The target is a gamma carbonic anhydrase family protein: MLFGAVLTAEGGAVEVGEGSIVMENAVLRGTRRDLLVLGRRVLVGPTSYLTGCRVEDDVFLATGSRVFNGARIGTRSEVRINGIVHLRTVLPAGSTVPIGWVAVGDPARILPPEDHNGIWDVQKELDFPGYVFGLDRPGEGQSVMPAISERFGRSLGRHNDDRQI

The starting binder is an antibody Fv, numbered sequentially along its heavy (H:) and light (L:) chains, with target residues left unprefixed: VH: EVQLVQSGAEVKKPGESLRISCKGSGYDFTLYFLSWVRQMPGKGLEWMGRIFPFFSLINYSPSFQGHVTLSADKSISTAYLQWSSLKASDTAIYYCARGKTFDSLSWESWGQGTLVTVSS VL: DIQMTQSPSSLSASVGDRVTITCRASQSIGNELNWYQQKPGKAPKLLIYAATTLQSGVPSRFSGRLSGTDFTLTISSLQPEDFATYYCQQTLLDPLTFGQGTKVEIK

In silico complex, binder last:
């Protein structure tokens, strides 16, 4: 039985496999560059935020977990409360992200949130604003906020109806 | 009312196999982690592992991995703790416990305990 | 692994006394700490979770505090039914670990 999904599309599709459960106030967002794909029997906890990622079968995403664009979560993994799977991270099968910890890289390093240098050493190779929002690199523009606000406004208008699947 | 009812006391010899059970009722058994805790005689509490029955997601304490097996039968809302070959050091009380919510490890519900005695 | 060092291992006190039990975590765990009470022959009972939040049905004489990696359980006015062993437990990292326990005896 498929639990209803809360969909916020920004020009991309959201796919949810059979038997998956999406709990209250979770946000599932697909983008043109990165579709959102959930496998079979994935649990998405309340208030979780998933955007442009691939989650394999049999994955547990606890309350408030966050999974960002281009990330892939291997089967039988657990992301605990407020755990973060960062941009383009590949989390191996059977991994556990502790409460509030950050998974970064391919293959993922799972780091405490206070290890800023360790997290930054992996993150600094990413073009986060350009990758996430499909915009040119910062050298072309000083701020991406105007473009983000416009895209978000259009998406909300298109999906002003019932958003549960 | 949430209840966790465990199987009865066991007296075994070293080398024998054993499976003890924990039956959950009053909640959706498949959507809560269930943990197992050991208490050796006169000692404190030790976490052994947890299982999420919906798709059999299991996390073992390293001290018990390879030593015991966790499993569940969703059709009868029952979790199992199993040994293929018991040792005298397995003599203990074993508890099952469930968290406050589906993803909480604050165990507000506990089984009554199962005493396992392993002696020659 | 996160070690939880609990003290004292035992204590004796009179009805009405203020009792304090401490746990120290070997590394930062935020507020990911539970306190349990266990009476002889019974399963543990959750008293406090998230270091300071009182479980429903637990008397208000029980309270929890934290400062850095130091956690305390206080019983403001000890009652005869508080004779028990008390355990702290961290819930941040697997393996989940307990303090060794504090036995509270009523004089």
């Amino acid at each position: 039985m498929l639990f209803g999904a809360v969909l916020t599309a920004e020009g991309g599709a959201v796919e949810v496999g059979e038997g998956s459960i999406v709990m209250e106030n979770a946000v599932l967002r697909g983008t043109r560059r990165d579709l959102l794909v959930l496998g079979r029997r994935v649990l998405v906890g309340p208030t979780s935020y998933l955007t442009g990622c691939r989650v394999e079968d049999d994955v547990f995403l606890a309350t408030g977990s966050r999974v960002f664009n281009g990330a892939r979560i291997g089967t039988r993994s657990e992301v605990r409360i407020n755990g973060i799977v960062h941009l383009r991270t590949v989390l191996p099968a059977g991994s556990t992200v502790p409460i509030g910890w950050v998974a970064v890289g391919d293959p993922a390093r799972i780091l405490p949130p206070e290890d800023h240098n360790g997290i930054w050493d992996v993150q600094k190779e990413l073009d986060f604003p350009g990758y996430v929002f499909g915009l040119d690199r910062p050298g072309e523009g000083q701020s991406v906020m105007p473009a983000i606000s416009e895209r978000f406004g259009r998406s909300l208008g298109r999906h002003n109806d019932d958003r549960q699947i | 009312e949430v209840q966790l009812v465990q199987s009865g006391a066991e007296v075994k010899k070293p080398g024998e196999s054993l499976r003890i059970s924990c039956k959950g009722s009053g909640y959706d058994f498949t959507l809560y982690f269930l943990s197992w805790v050991r208490q050796m005689p006169g000692k404190g509490l030790e976490w052994m592992g947890r299982i999420f029955p919906f798709f059999s997601l299991i996390n073992y304490s390293p001290s018990f991995q390879g030593h015991v097996t966790l499993s569940a039968d969703k059709s009868i809302s029952t979790a199992y703790l199993q040994w293929s070959s018991l040792k005298a050091s397995d003599t203990a009380i074993y508890y099952c416990a469930r968290g406050k919510t589906f993803d909480s490890l604050s165990w507000e519900s506990w089984g009554q305990g199962t005493l396992v005695t392993v002696s020659s | 692994d996160i070690q939880m060092t609990q003290s004292p291992s035992s204590l004796s006190a009179s009805v009405g006394d203020r009792v304090t039990i401490t746990c120290r975590a070997s590394q930062s765990i935020g507020n990911e700490l539970n306190w349990y009470q266990q009476k002889p022959g019974k399963a543990p009972k959750l008293l406090i979770y998230a270091a300071t939040t009182l479980q429903s049905g637990v008397p208000s004489r029980f309270s929890g505090r934290l400062s850095g990696t130091d956690f305390t359980l206080t019983i403001s006015s000890l009652q005869p039914e508080d004779f028990a062993t008390y355990y702290c437990q961290q819930t941040l990292l697997d393996p989940l670990t307990f303090g060794q326990g504090t036995k509270v005896e009523i004089k």

Every structure and binding outcome here comes from computation, not from experiment.

We begin with D to T at position H:103, in CDR-H3. The aspartate rests against target F60, A62 and I81 and hydrogen bonds to both the backbone and side chain of T63. How would you describe the impact on binding? Strongly negative, the prediction says. The mutant cannot be placed reliably, so its contacts are unknown. Threonine is shorter and uncharged, and probably cannot reproduce the carboxylate's hydrogen bonds.

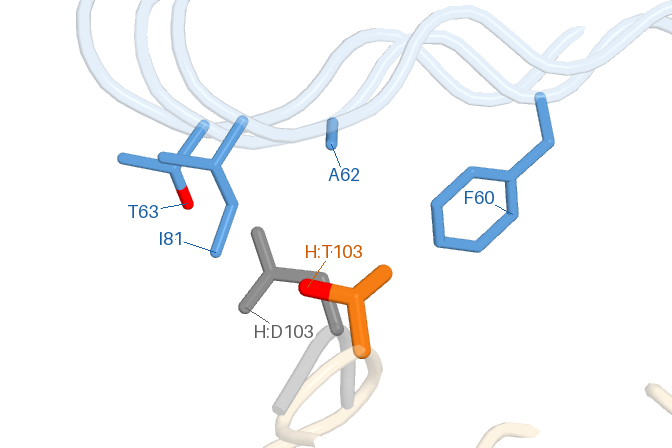
D to T at position H:103 is laid onto the earlier pose, with the old side chain gray, the new one orange, and target F60, A62, T63 and I81 blue. Here and below, any dashes link polar atoms that lie close in one sampled model; the description keeps to bonds found in a majority of the models.

The starting design remains the incumbent. In CDR-H2, H:F55 touches R41, D58, V59 and F60, while H:L57 touches F60 and R76. Does F to R at position H:55, with L to Q at position H:57, strengthen binding? No, predicted binding gets far weaker. No dependable pose emerges. Two polar side chains may cover F60 poorly, though we cannot divide the blame.

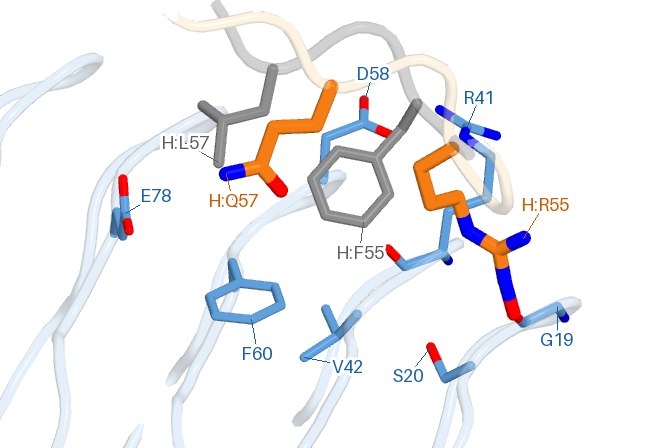
F to R at position H:55 and L to Q at position H:57 appear near target R41, D58, F60 and E78.

Now take R to H at position H:50 with F to D at position H:55. The arginine forms a salt bridge with E78, close to the like-charged R80, and the phenylalanine covers R41 and D58 through F60. This mutant and the incumbent bind about equally: true or false? False; the mutant is predicted to bind far worse. Its placement is uncertain, but losing the salt bridge and putting a carboxylate beside D58 could each be costly.

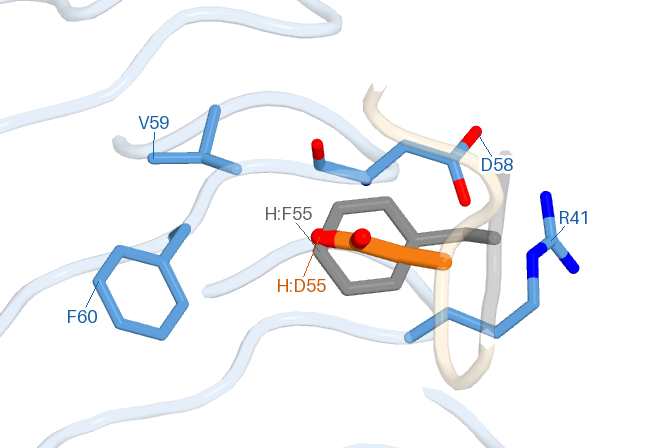
F to D at position H:55 is shown with target R41, D58, V59 and F60.

In CDR-L1, L:G30 makes no steady contact with the target. What impact would you expect from G to Y at position L:30? Negligible, by the prediction, so the incumbent stays. The tyrosine reaches E114, lying against it and forming a hydrogen bond. Perhaps this outlying bond merely replaces those with water.

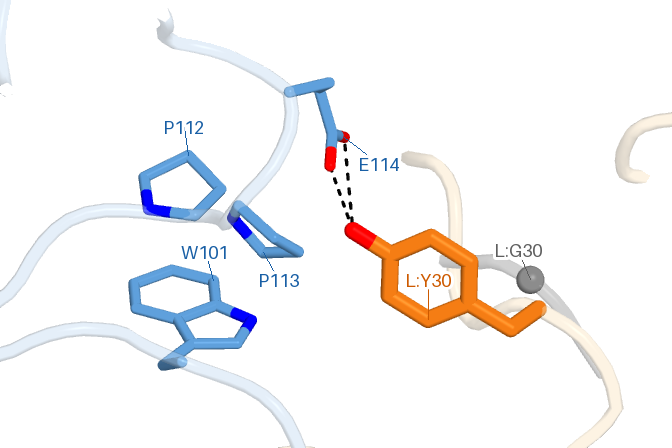
G to Y at position L:30 is shown with target W101, P112, P113 and E114.

H:L31 only grazes I21 and L43, and L:L92 lightly brushes R80, P98 and I99. Does L to G at position H:31, with L to I at position L:92, strengthen binding? No, computed binding gets much weaker. There is no trustworthy pose, and such faint contacts do not explain the loss. Glycine's flexibility or isoleucine's branching near the backbone might disturb a loop.

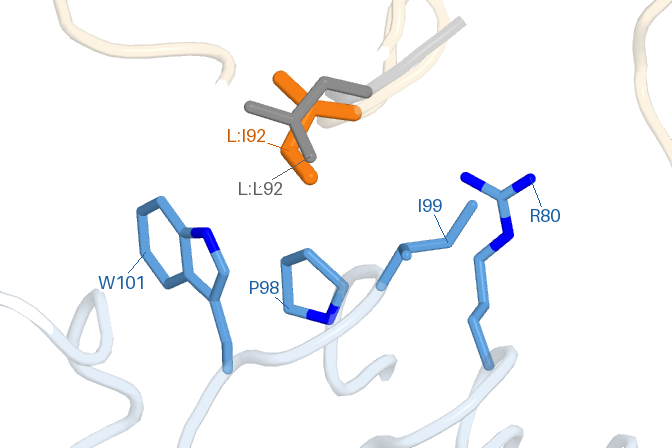
L to I at position L:92 appears beside target R80, P98, I99 and W101.

Consider F to M at position H:33 with L to I at position H:105. The phenylalanine lies against F60 and E78, the leucine against R80. Mutant and incumbent bind about equally: true or false? False; the mutant is predicted to bind worse. H:I105 still meets R80, while H:M33 keeps F60 but loses E78. A flat ring may fill that space better, although neither replacement is tested alone.

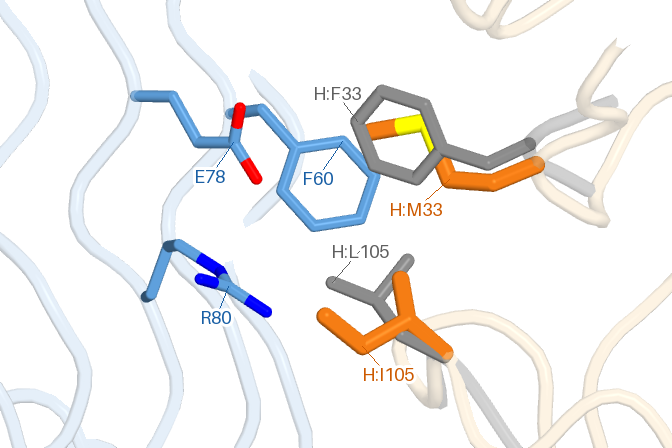
F to M at position H:33 and L to I at position H:105 are drawn with target F60, E78 and R80.

Return to the ring that covers R41, D58, V59 and F60. How would you describe the impact of F to H at position H:55? Positive, according to the prediction, and this mutant becomes the incumbent. Histidine stays against R41 and D58 and adds a hydrogen bond to the V59 backbone. Nearby, H:N59 gains a hydrogen bond to E78, while H:L57 leaves F60. A compact polar ring plausibly suits a patch made of charged side chains and accessible backbone.

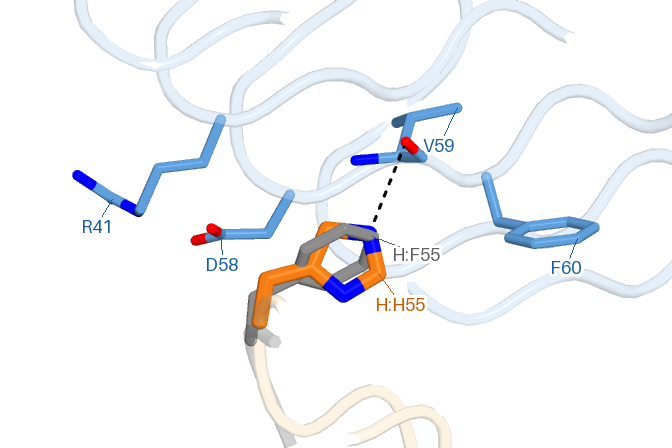
F to H at position H:55 is shown with target R41, D58, V59 and F60.

In this incumbent, H:N59 hydrogen bonds to E78, and the backbone of L:L92 to R80. Does N to Y at position H:59, with L to F at position L:92, strengthen binding? No, modelled binding gets far weaker. H:Y59 touches E78 without the hydrogen bond, while L:F92 keeps its backbone bond and adds P98 and W101. The pose shifts, bringing new contacts but separating H:F33 from E78, H:F54 from R41 and H:H55 from D58. The added bulk may push the binder into a poorer fit.

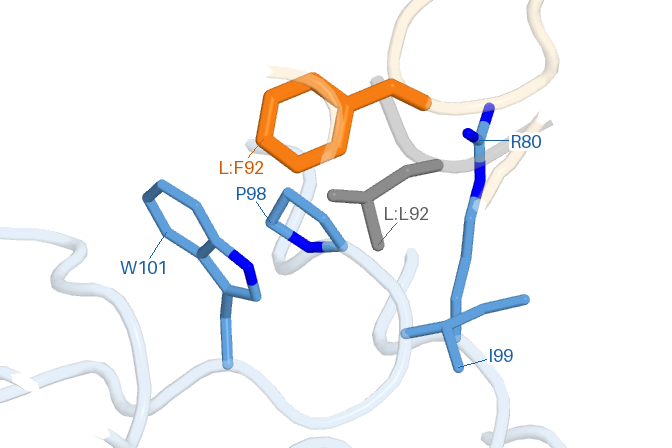
L to F at position L:92 appears with target R80, P98, I99 and W101.

Next come L to F at position H:31, where leucine skims I21 and L43, and L to E at position L:92, whose backbone bonds to R80. Binding stays about equal: true or false? False; the mutant is predicted to bind worse. H:F31 settles against I21, and L:E92 trades the R80 hydrogen bond for one to W101. Meanwhile H:F33 loses E78 and H:H55 loses its bond to V59. The losses seem to outweigh the gains.

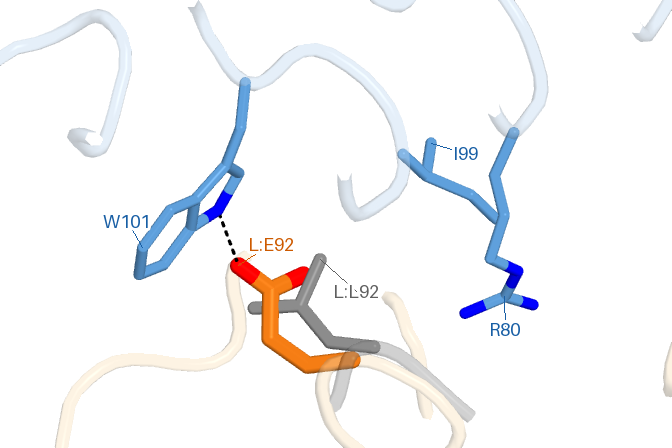
L to E at position L:92 is drawn with target R80, I99 and W101.

H:F54 leans on I21 and R41, and H:L57 on R76 and E78. What is the impact of F to L at position H:54 together with L to I at position H:57? Strongly negative, as computed. No clear binding arrangement is found. Both replacements remain hydrophobic, which suggests that shape matters in at least one of these places.

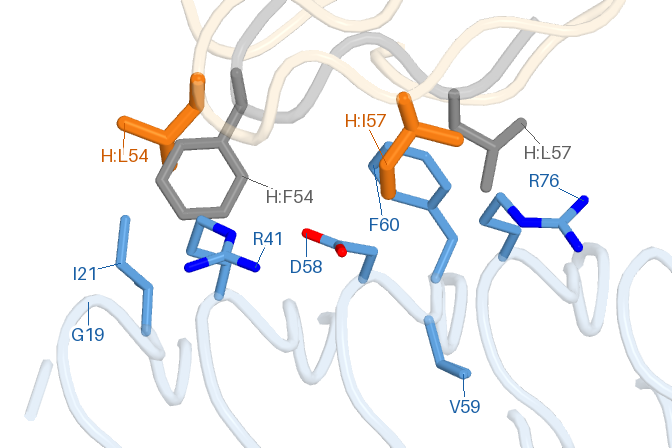
F to L at position H:54 and L to I at position H:57 appear near target I21, R41, F60 and R76.

Does L to D at position H:31, replacing only the leucine that grazes I21 and L43, strengthen binding? No, predicted binding gets far weaker. The mutant has no reliable pose, but this time the responsible replacement is clear. A carboxylate beside two hydrophobic side chains would probably lose water without gaining a partner.

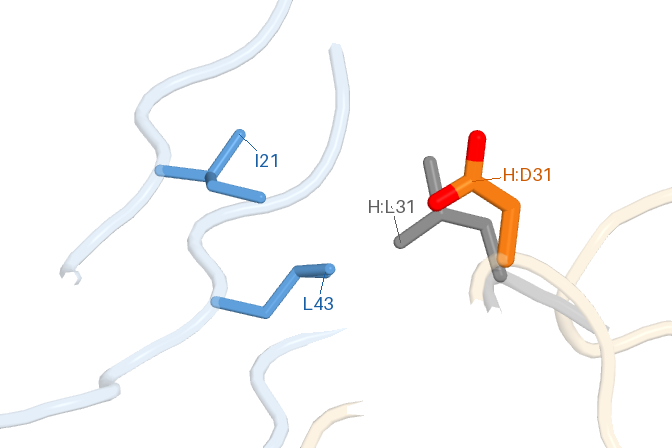
L to D at position H:31 is laid onto the earlier pose beside target I21 and L43.

Try H to M at position H:55 with T to V at position L:91. The histidine touches R41 and D58 and bonds to the V59 backbone, while the threonine's backbone bonds to R80. Mutant and incumbent bind about equally: true or false? False; the mutant is predicted to bind better, and both replacements are carried forward. H:M55 lies against D58 and F60, H:L57 regains F60, and L:V91 keeps the backbone bond. Better hydrophobic cover of F60 may repay the lost V59 bond, but the valine could also contribute.

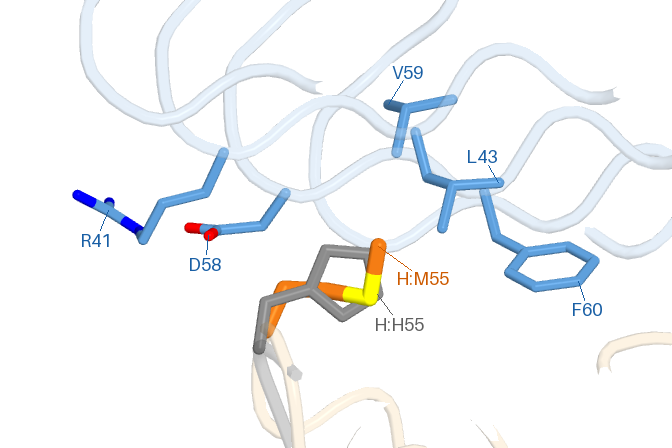
H to M at position H:55 is shown with target R41, L43, D58, V59 and F60.

In the new incumbent, H:F33 still rests on F60 and E78. How would you describe the impact of F to R at position H:33? Negative, the prediction says. Arginine keeps F60 and makes a salt bridge with E78, but also comes close to the positive R80. Despite some gains elsewhere, H:L57 loses F60 and E78, and H:L105 loses R80. Repulsion and disturbed packing probably cost more than the salt bridge earns.

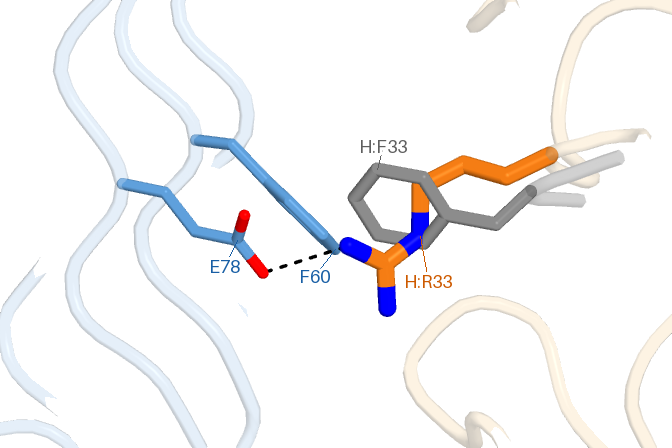
F to R at position H:33 appears with target F60 and E78.

H:F54 touches I21 and R41, while L:G30 still has no steady partner. Does F to Y at position H:54, with G to Y at position L:30, strengthen binding? No, predicted binding stays about the same, and neither is kept. H:Y54 retains both contacts and adds G19, hydrogen bonding to its backbone, and L:Y30 again bonds to E114. H:M55 exchanges F60 for R41. Keeping the ring seems to preserve the fit, with the extra bonds adding little.

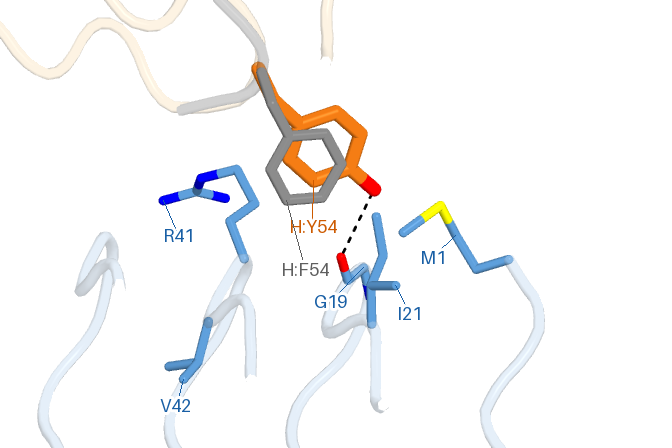
F to Y at position H:54 is drawn with target G19, I21 and R41.

Take L to V at position H:31, where leucine brushes I21 and L43, with F to Y at position H:33, whose ring meets F60 and E78. Mutant and incumbent bind about equally: true or false? True, as modelled, so the incumbent stays. H:V31 just reaches L43, and H:Y33 keeps F60 while hydrogen bonding to E78. The H:D103 backbone gains a bond to R80, but H:L57 loses F60 and R76, and L:D94 approaches the like-charged E78. These changes may roughly cancel.

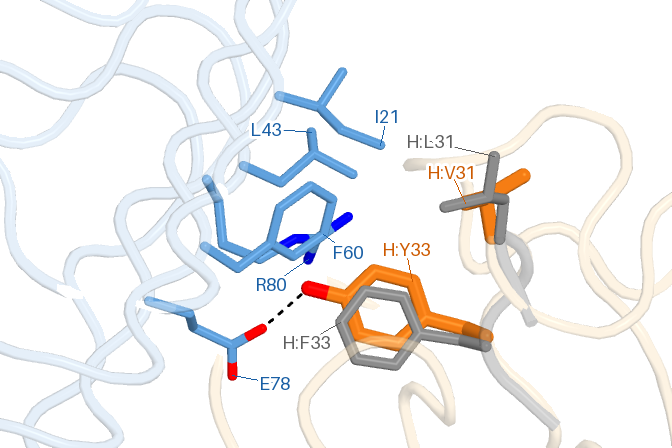
L to V at position H:31 and F to Y at position H:33 appear with target I21, L43, F60, E78 and R80.

The best design overall carries F to M at position H:55 and T to V at position L:91. It is predicted to bind better than the start, with a confidently modelled interface: VH: EVQLVQSGAEVKKPGESLRISCKGSGYDFTLYFLSWVRQMPGKGLEWMGRIFPFMSLINYSPSFQGHVTLSADKSISTAYLQWSSLKASDTAIYYCARGKTFDSLSWESWGQGTLVTVSS VL: DIQMTQSPSSLSASVGDRVTITCRASQSIGNELNWYQQKPGKAPKLLIYAATTLQSGVPSRFSGRLSGTDFTLTISSLQPEDFATYYCQQVLLDPLTFGQGTKVEIK

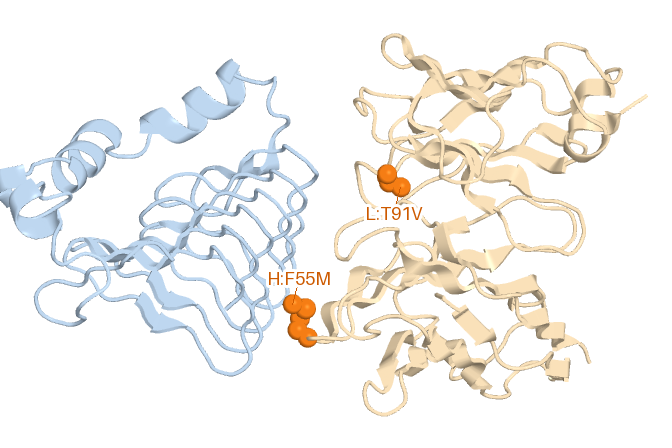
The whole final complex shows the target in pale blue, the binder in pale orange, and the side chains that differ from the start as orange spheres.

So what does this target want? The predictions favor hydrophobic cover around F60, supplied by H:F33, H:F52, H:M55, H:L57 and H:F102, with H:F52 and H:F102 also reaching L43. Polar anchors flank that cover: H:D103 bonds to T63, H:R50 pairs with E78, and the L:V91 backbone bonds to R80. H:L105 also meets R80, L:E32 meets I99, and L:L93 lies on P98 and W101.

The predictions favor keeping aspartate at H:103, an aromatic ring at H:33 and H:54, and a modest aliphatic side chain at H:31. At H:55 they prefer histidine to phenylalanine, and methionine paired with L:V91 to either. They disfavor threonine at H:103, aspartate at H:31 and arginine at H:33. Less certainly, since these replacements come only in pairs, they disfavor a charge at H:55 and giving up H:R50, H:L57, H:N59 or L:L92. Extra hydrogen bonds at the margins bring little predicted gain, so preserving the central fit comes first.